Interviewer: The target is a DUF3783 domain-containing protein from Deferribacter.

Target sequence: MRTTKILVCGMGEIEFGALCKMCEKEKFDEPVIVFEGHKDLLVKDLLKFQPDVENKKATKERMILFNDMPQQEIIRFIETYKKYGFPKPLFCVVTEHNVEWSIEYLLSHLVKEREEVERYHRMRQKR

Starting minibinder: QKYGVTPLAEFKSKTGEYVTLYRTKKGNLIVVFSENPDDPDPDNQWYLHYDKASEKTIEELKKL

The two are predicted to dock like this:
Amino acid sequence: MRTTKILVCGMGEIEFGALCKMCEKEKFDEPVIVFEGHKDLLVKDLLKFQPDVENKKATKERMILFNDMPQQEIIRFIETYKKYGFPKPLFCVVTEHNVEWSIEYLLSHLVKEREEVERYHRMRQKR
Amino acid sequence: QKYGVTPLAEFKSKTGEYVTLYRTKKGNLIVVFSENPDDPDPDNQWYLHYDKASEKTIEELKKL
Repeated sequence: MRTTKILVCGMGEIEFGALCKMCEKEKFDEPVIVFEGHKDLLVKDLLKFQPDVENKKATKERMILFNDMPQQEIIRFIETYKKYGFPKPLFCVVTEHNVEWSIEYLLSHLVKEREEVERYHRMRQKR
Repeated sequence: QKYGVTPLAEFKSKTGEYVTLYRTKKGNLIVVFSENPDDPDPDNQWYLHYDKASEKTIEELKKL
């Protein structure tokens, strides 16, 4: 009974299949897909078990969560992902804090953090 | 002016990619990867979000 190491949001069936093939070839753990119907569930619960849901649409935002992975493996995943040409996601490390959040809340949180970095860059760019 | 993030470090990784470490007001760490740090286009930035990261984690990231 292994806890999931890679949770994926925001991919359709074909794209997720391609990601699974990348992970197999490049020796990463098999990723697990999270659907829109799972968005109210907690990260900690989804890391252990994904209940069957009716709504299997992709979430609006693309996110990849890393759980219990060495830093070097996380970086290797990100570099490999880029090389395979997948669309840019929000990458996130699961922590003792955010593991208690719902998928929906975590997605919203990451979007807000990205916006803060983007705002910082805009304020630095002066005429 | 108030910023929502503070840069902690800016460096070039061993593979040649530029890396910037940011700390949010809440103390969370955001790692941003870029091939060109002068490129203003946010679509050319890749984000890795940590929650609260230890100083050990930050020091290890600086060795990328």

Designer: All the structures and outcomes here are computed predictions about the interface, not measurements.

Interviewer: The first candidate is Glu60→Ala, in the binder's helix, where the glutamate only grazes the target's Gln71. What happens?

Designer: Predicted affinity is about the same, so the starting design remains the reference, the best so far and the basis for the next mutation. Ala60 hydrogen-bonds to Gln71 through its backbone, which suggests the glutamate side chain is dispensable.

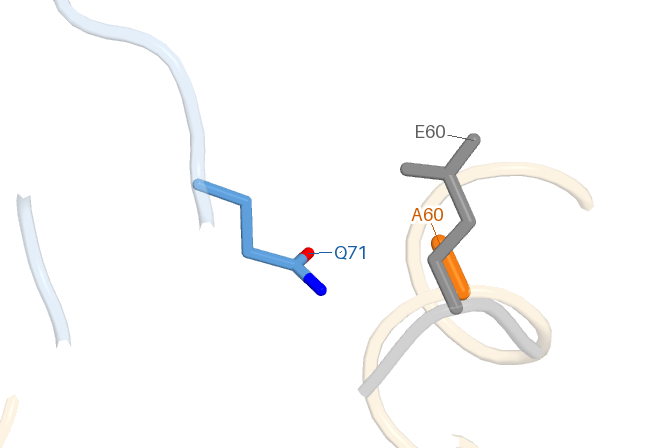
Glu60→Ala beside Gln71, with the old side chain gray, the new one orange and target residues blue. These views use one predicted model apiece and draw its polar contacts as dashes; only those that persist from model to model count as bonds in the text.

Interviewer: Binder Tyr47, in the fourth strand, pairs its backbone with target Phe91 and rests against Arg114 and Val117. What about Tyr47→Phe?

Designer: Predicted binding hardly changes. Phenylalanine keeps the backbone pairing and the same neighbours, so the hydroxyl seems to add little in this design.

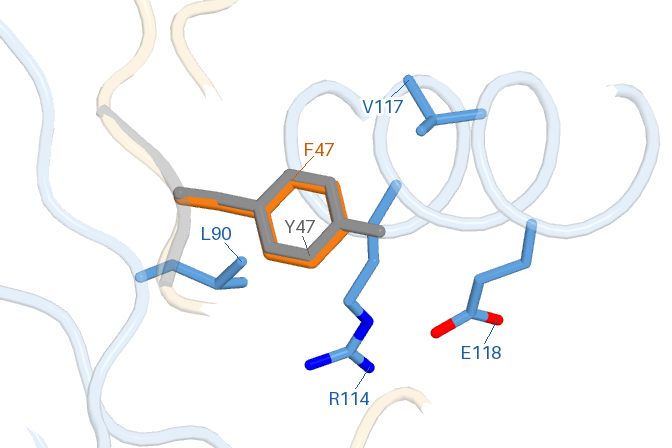
Tyr47→Phe among target Leu90, Arg114, Val117 and Glu118.

Interviewer: Back at the glutamate that skims target Gln71, what does Glu60→Met do?

Designer: It leaves predicted affinity level with the reference. Methionine does lie against Gln71, but a greasy side chain probably gains little from that polar partner.

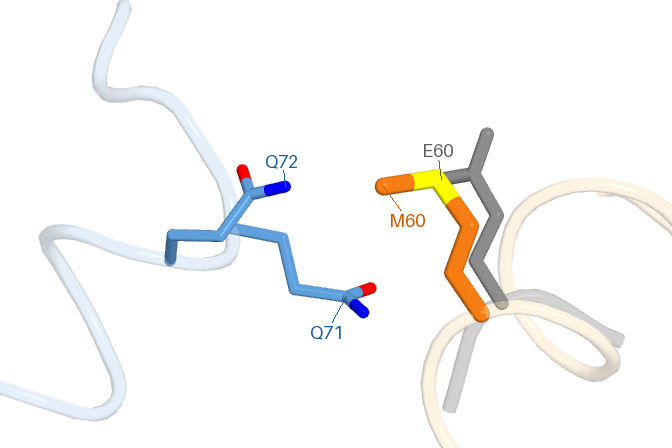
Glu60→Met near target Gln71 and Gln72.

Interviewer: Next along the binder's helix, Leu61 sits against target Gln71. How does Leu61→Ala fare?

Designer: It is predicted to weaken binding. Alanine scarcely reaches Gln71, and elsewhere binder Tyr22 loses its hydrogen bond to target His121. The leucine's bulk may both provide contact and help seat the helix.

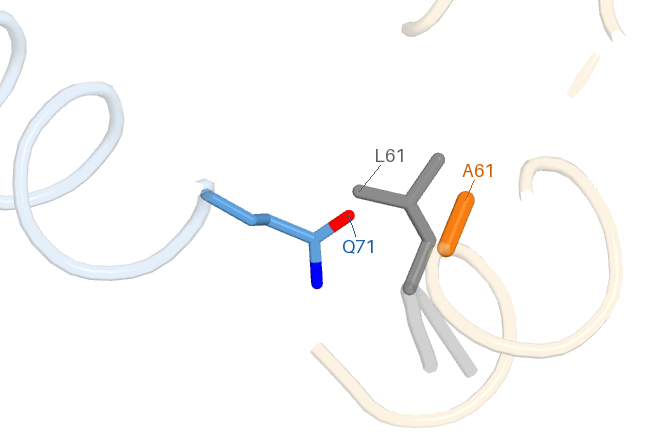
Leu61→Ala beside target Gln71.

Interviewer: Now Trp46→Gln with Leu64→Asp. The tryptophan, in the fourth strand, touches target Tyr81, Lys82, Lys88, Pro89 and Phe91, while the leucine at the binder's end meets target Ile75.

Designer: Predicted affinity is far lower. Gln46 retains only Lys88, and Asp64 leaves Ile75 and sits near the target's negatively charged Glu79. Losing the broad aromatic surface and adding repulsion could both hurt, though their shares can't be separated.

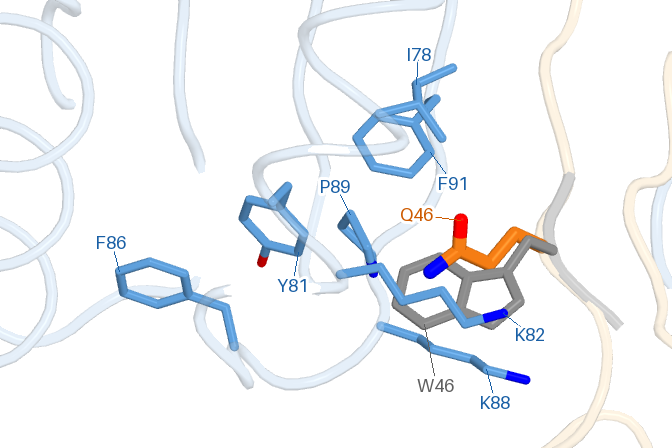
Trp46→Gln amid target Tyr81, Lys82, Lys88, Pro89 and Phe91.

Interviewer: Binder Thr24, in the second strand, lies against target Glu113. What comes of Thr24→Tyr?

Designer: Lower predicted affinity. Tyrosine touches both Glu113 and Glu116 on the target, so the contacts don't explain the drop. Perhaps the compact threonine, a good strand former, suits this spot better.

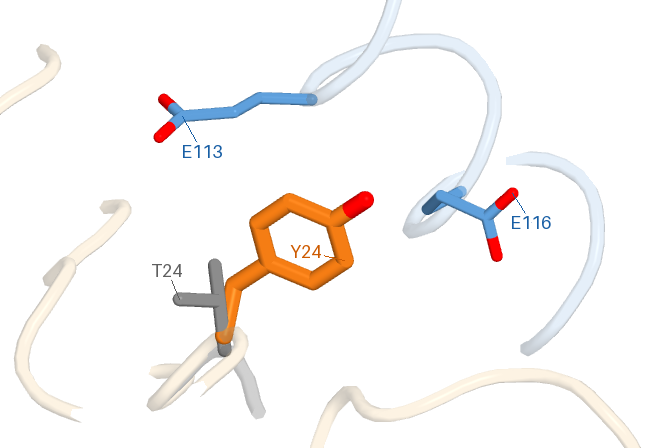
Thr24→Tyr with target Glu113 and Glu116.

Interviewer: Take Glu17→Arg with Phe33→Asp. In the binder's second strand, Glu17 forms a salt bridge with target Lys82 and lies near Glu79. In the third, Phe33 covers target Ile75.

Designer: The pair is predicted to weaken binding. Asp33 takes over the salt bridge to Lys82, but Arg17 puts a positive charge beside that lysine, and the hydrophobic contact with Ile75 is gone. The relocated bridge apparently can't compensate.

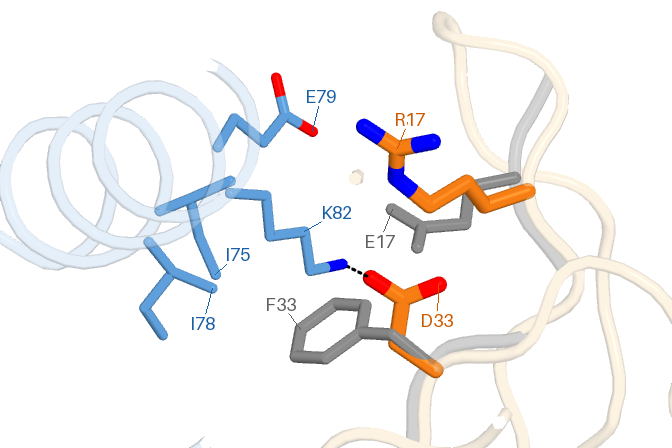
Glu17→Arg and Phe33→Asp near target Ile75, Ile78, Glu79 and Lys82.

Interviewer: And Pro40→Asp, in a binder loop that touches target Gln125?

Designer: There is no appreciable change in predicted affinity. Aspartate still meets Gln125, so that contact doesn't seem to need proline. A salt bridge also appears between binder Glu10 and target Arg124, without evident benefit.

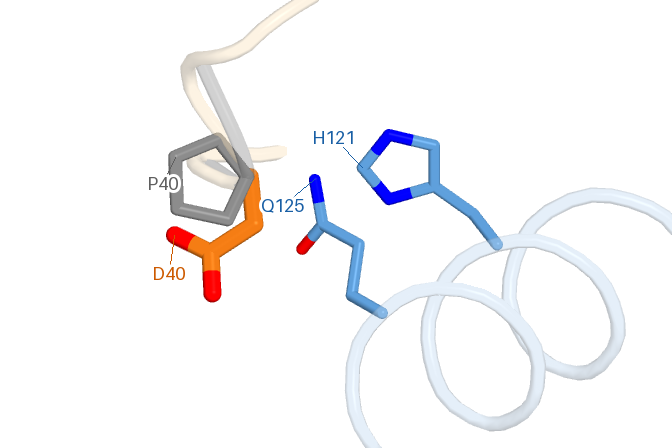
Pro40→Asp with target His121 and Gln125.

Interviewer: What about Thr24→Glu, again replacing the threonine that rests on target Glu113?

Designer: Predicted binding is weaker, and the starting design is still the reference. The new carboxylate lies close to that of Glu113, making repulsion a likely cause.

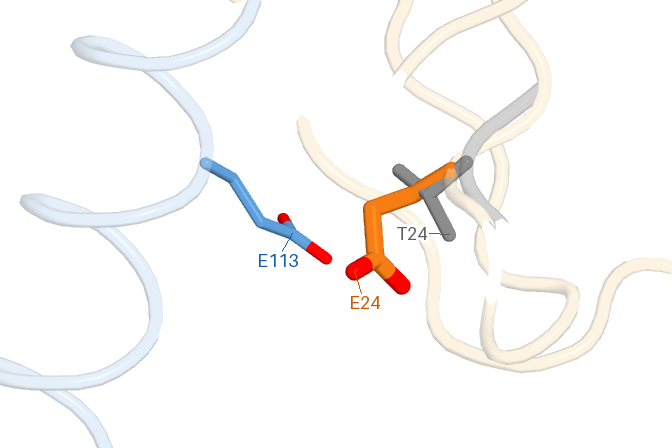
Thr24→Glu beside target Glu113.

Interviewer: Binder His49, in the fourth strand, pairs its backbone with target Phe91 and Val93. It also touches Cys92, Leu110 and Glu113, hydrogen-bonding to that glutamate. What does His49→Met do?

Designer: Predicted affinity is higher, and this candidate becomes the reference. Methionine keeps the backbone pairing and nestles among target Leu90, Leu110, Glu113 and Arg114. A flexible, nonpolar side chain probably fits the leucines and the carbon stems of the charged residues well enough to outweigh the lost hydrogen bond.

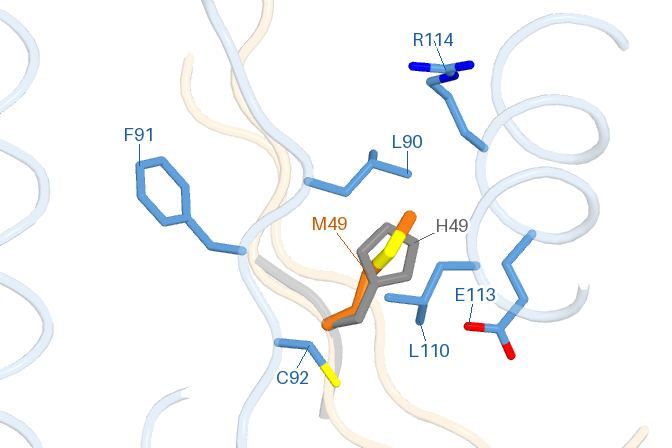
His49→Met among target Leu90, Phe91, Cys92, Leu110, Glu113 and Arg114.

Interviewer: With Met49 in place come two loop mutations, Gln45→Arg and Lys52→Gly. The glutamine's backbone hydrogen-bonds to target Lys88, and the lysine leans on target His97.

Designer: Together they are predicted to strengthen binding, so both join the reference. Arg45 keeps the backbone bond, forms a salt bridge with target Glu118 and lies against His121, while Gly52 hardly reaches His97. Binder Tyr47 also gains a hydrogen bond to Glu118. The charge pairing is a plausible reason, but glycine may contribute by letting its loop adjust.

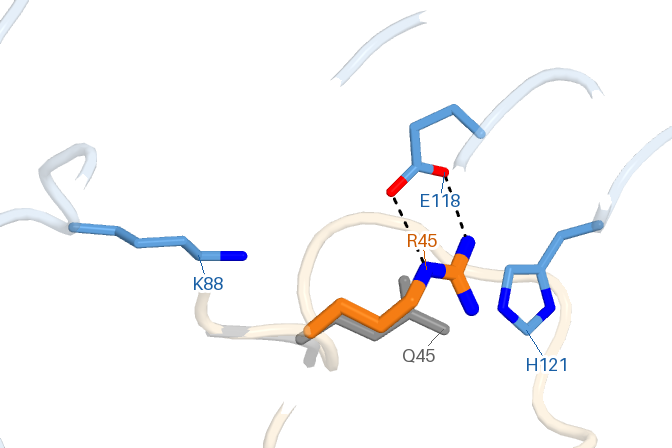
Gln45→Arg with target Lys88, Glu118 and His121.

Interviewer: Tyr3, in the binder's opening loop, contacts target Tyr120 and Met123. How does Tyr3→Val compare?

Designer: It about matches the reference in predicted affinity, so tyrosine stays. Valine reaches the same residues plus target Arg119, suggesting that an aromatic ring isn't required here.

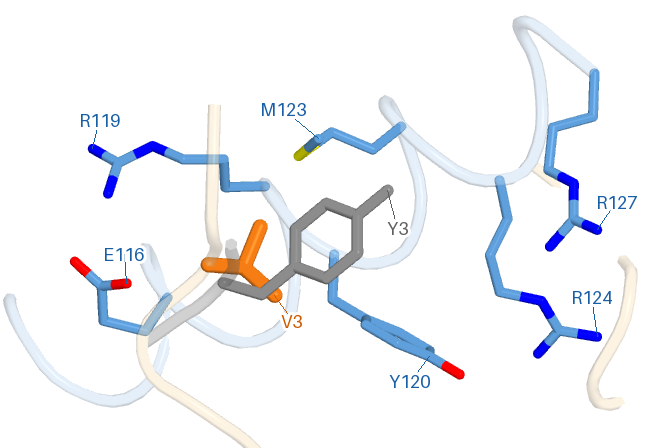
Tyr3→Val near target Arg119, Tyr120 and Met123.

Interviewer: Next, Glu17→Ile with Met49→Tyr. The glutamate bridges to target Lys82, and the methionine sits among target Leu90, Leu110, Glu113 and Arg114.

Designer: Predicted affinity falls sharply. Ile17 loses the salt bridge and only brushes target Glu79, although binder Glu35 picks up Lys82. Tyr49 keeps the methionine's contacts and adds target Cys92, but binder Tyr47 loses touch with Leu90. The rigid ring may unsettle its neighbours, yet either mutation could be responsible.

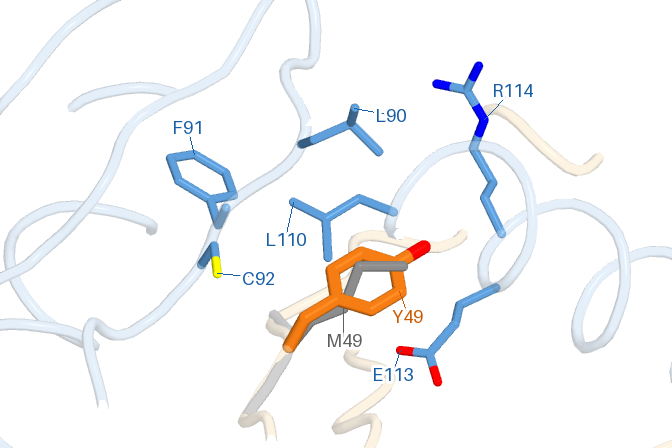
Met49→Tyr among target Leu90, Phe91, Cys92, Leu110, Glu113 and Arg114.

Interviewer: What about Pro37→Asp with Pro42→Asp? In this binder loop, Pro37 grazes target His121 and Arg124, and the backbone of Pro42 hydrogen-bonds to target Lys88.

Designer: They are predicted to weaken binding. Asp37 finds no consistent partner, while Asp42 loses the Lys88 bond and approaches the target's acidic Glu118. Repulsion may be at work, and removing both prolines could loosen the loop.

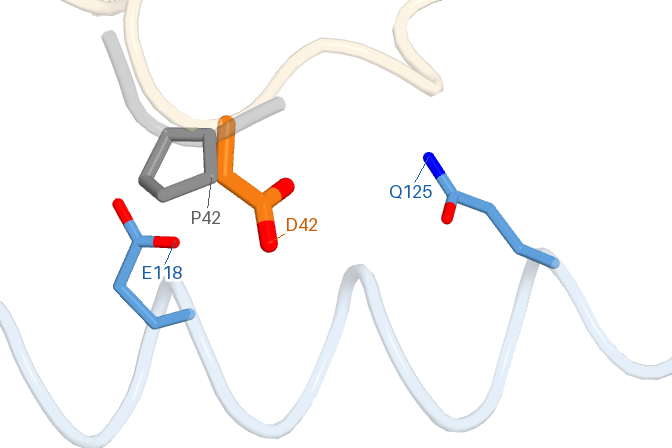
Pro42→Asp with target Glu118 and Gln125.

Interviewer: In the same loop, binder Asp43 also bonds to target Lys88 through its backbone. What follows from Asp43→Lys?

Designer: Predicted binding is essentially unchanged. Lysine makes the same backbone bond, which probably explains why reversing the side chain's charge matters so little.

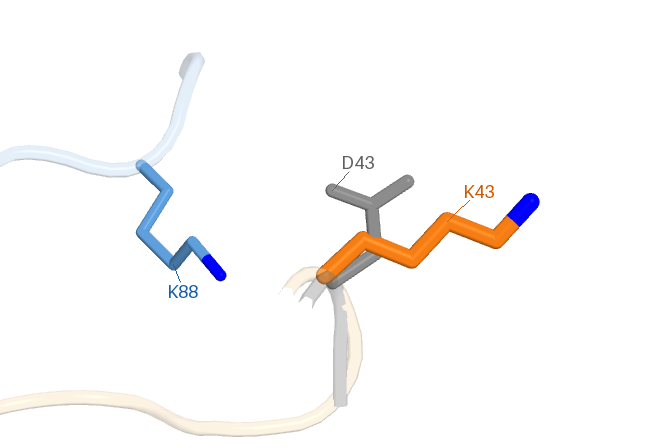
Asp43→Lys beside target Lys88.

Interviewer: Pro7, in the binder's first strand, rests on target Tyr120. And Pro7→Ala?

Designer: Predicted affinity holds about steady. Alanine makes only glancing contact with Tyr120, so the proline's contribution seems minor.

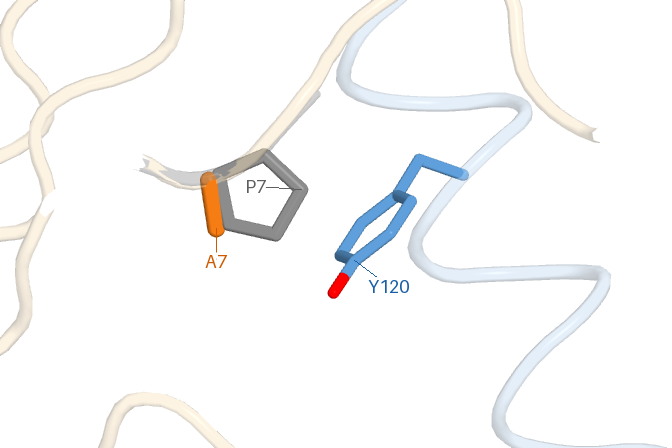
Pro7→Ala beside target Tyr120.

Interviewer: Now Thr24→Ile with Leu64→Val, where the threonine meets target Glu113 and the leucine meets target Ile75.

Designer: This candidate's predicted affinity is much lower. Both new residues keep those partners, so the local contacts don't account for it. Further away, binder Tyr3 lets go of target Tyr120 and Met123, and binder Glu60 loses its backbone bond to target Gln71. The binder may sit differently, but neither mutation can be singled out.

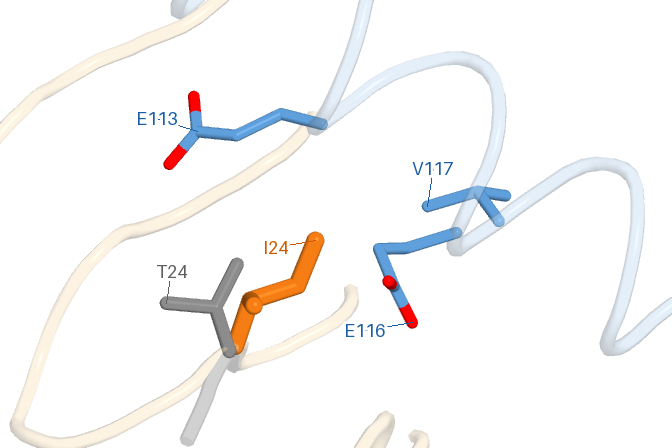
Thr24→Ile near target Glu113, Glu116 and Val117.

Interviewer: Binder Thr15, in a loop, just brushes target Glu79. What does Thr15→Tyr bring?

Designer: About the same predicted affinity, so the reference stands. Tyrosine lies across target Ile75 and Glu79, but extra contact in this spot appears to add little.

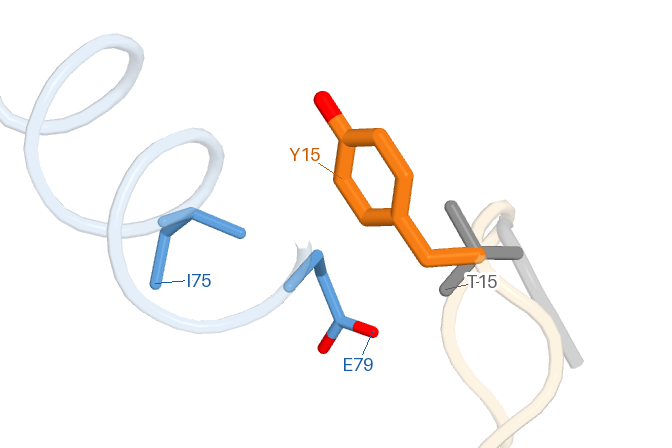
Thr15→Tyr with target Ile75 and Glu79.

Interviewer: Consider Val5→Ile with Arg45→Gln. The valine, in the first strand, touches target Glu116, Val117 and Tyr120. The arginine engages target Lys88, Glu118 and His121.

Designer: The pair is predicted to weaken binding greatly. Ile5 keeps the valine's neighbours. Gln45 retains the backbone bond to Lys88 and hydrogen-bonds to His121, but the salt bridge to Glu118 disappears, as does binder Tyr47's hydrogen bond to that glutamate. This fits a useful role for arginine, although isoleucine's extra bulk could also cost something.

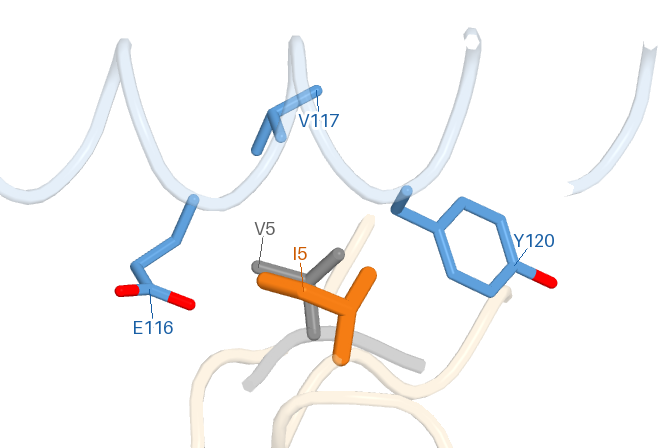
Val5→Ile with target Glu116, Val117 and Tyr120.

Interviewer: Which design comes out best overall?

Designer: The one carrying His49→Met, Gln45→Arg and Lys52→Gly. Its predicted affinity is far higher than the starting design's, and its interface is modelled with confidence.

Final sequence: QKYGVTPLAEFKSKTGEYVTLYRTKKGNLIVVFSENPDDPDPDNRWYLMYDGASEKTIEELKKL

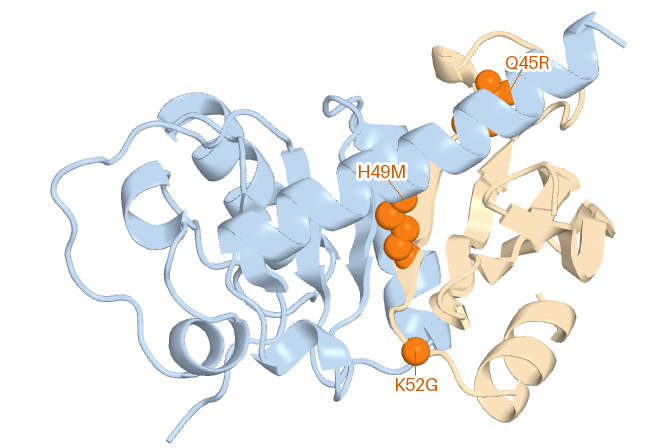
The final complex, with the target pale blue, the binder pale orange and the side chains that differ from the start as orange spheres.

Interviewer: So what does this target want from a binder?

Designer: The predictions favor a strand that pairs its backbone with target Phe91 and Val93 and presents large, mostly nonpolar side chains. Here those are binder Trp46, an aromatic ring at 47, Leu48 against target Phe66, Ile74 and Ile78, and Met49. Methionine in place of histidine is the only gain traced to a single mutation.

Around that strand, they favor binder Arg45 facing target Glu118, together with Gly52, and keeping threonine at 24 and leucine at 61. Paired mutations suggest, less firmly, keeping binder Val5, Glu17, Phe33, Leu64 and the prolines at 37 and 42, and the case for Trp46 also rests on a pair.

They disfavor placing acids beside target Glu79, Glu113 or Glu118, or a positive charge beside Lys82, although only the Glu113 case is isolated. Binder positions 3, 7, 15, 40, 43 and 60 tolerate the replacements tried, and added contact alone is no guarantee of higher predicted affinity.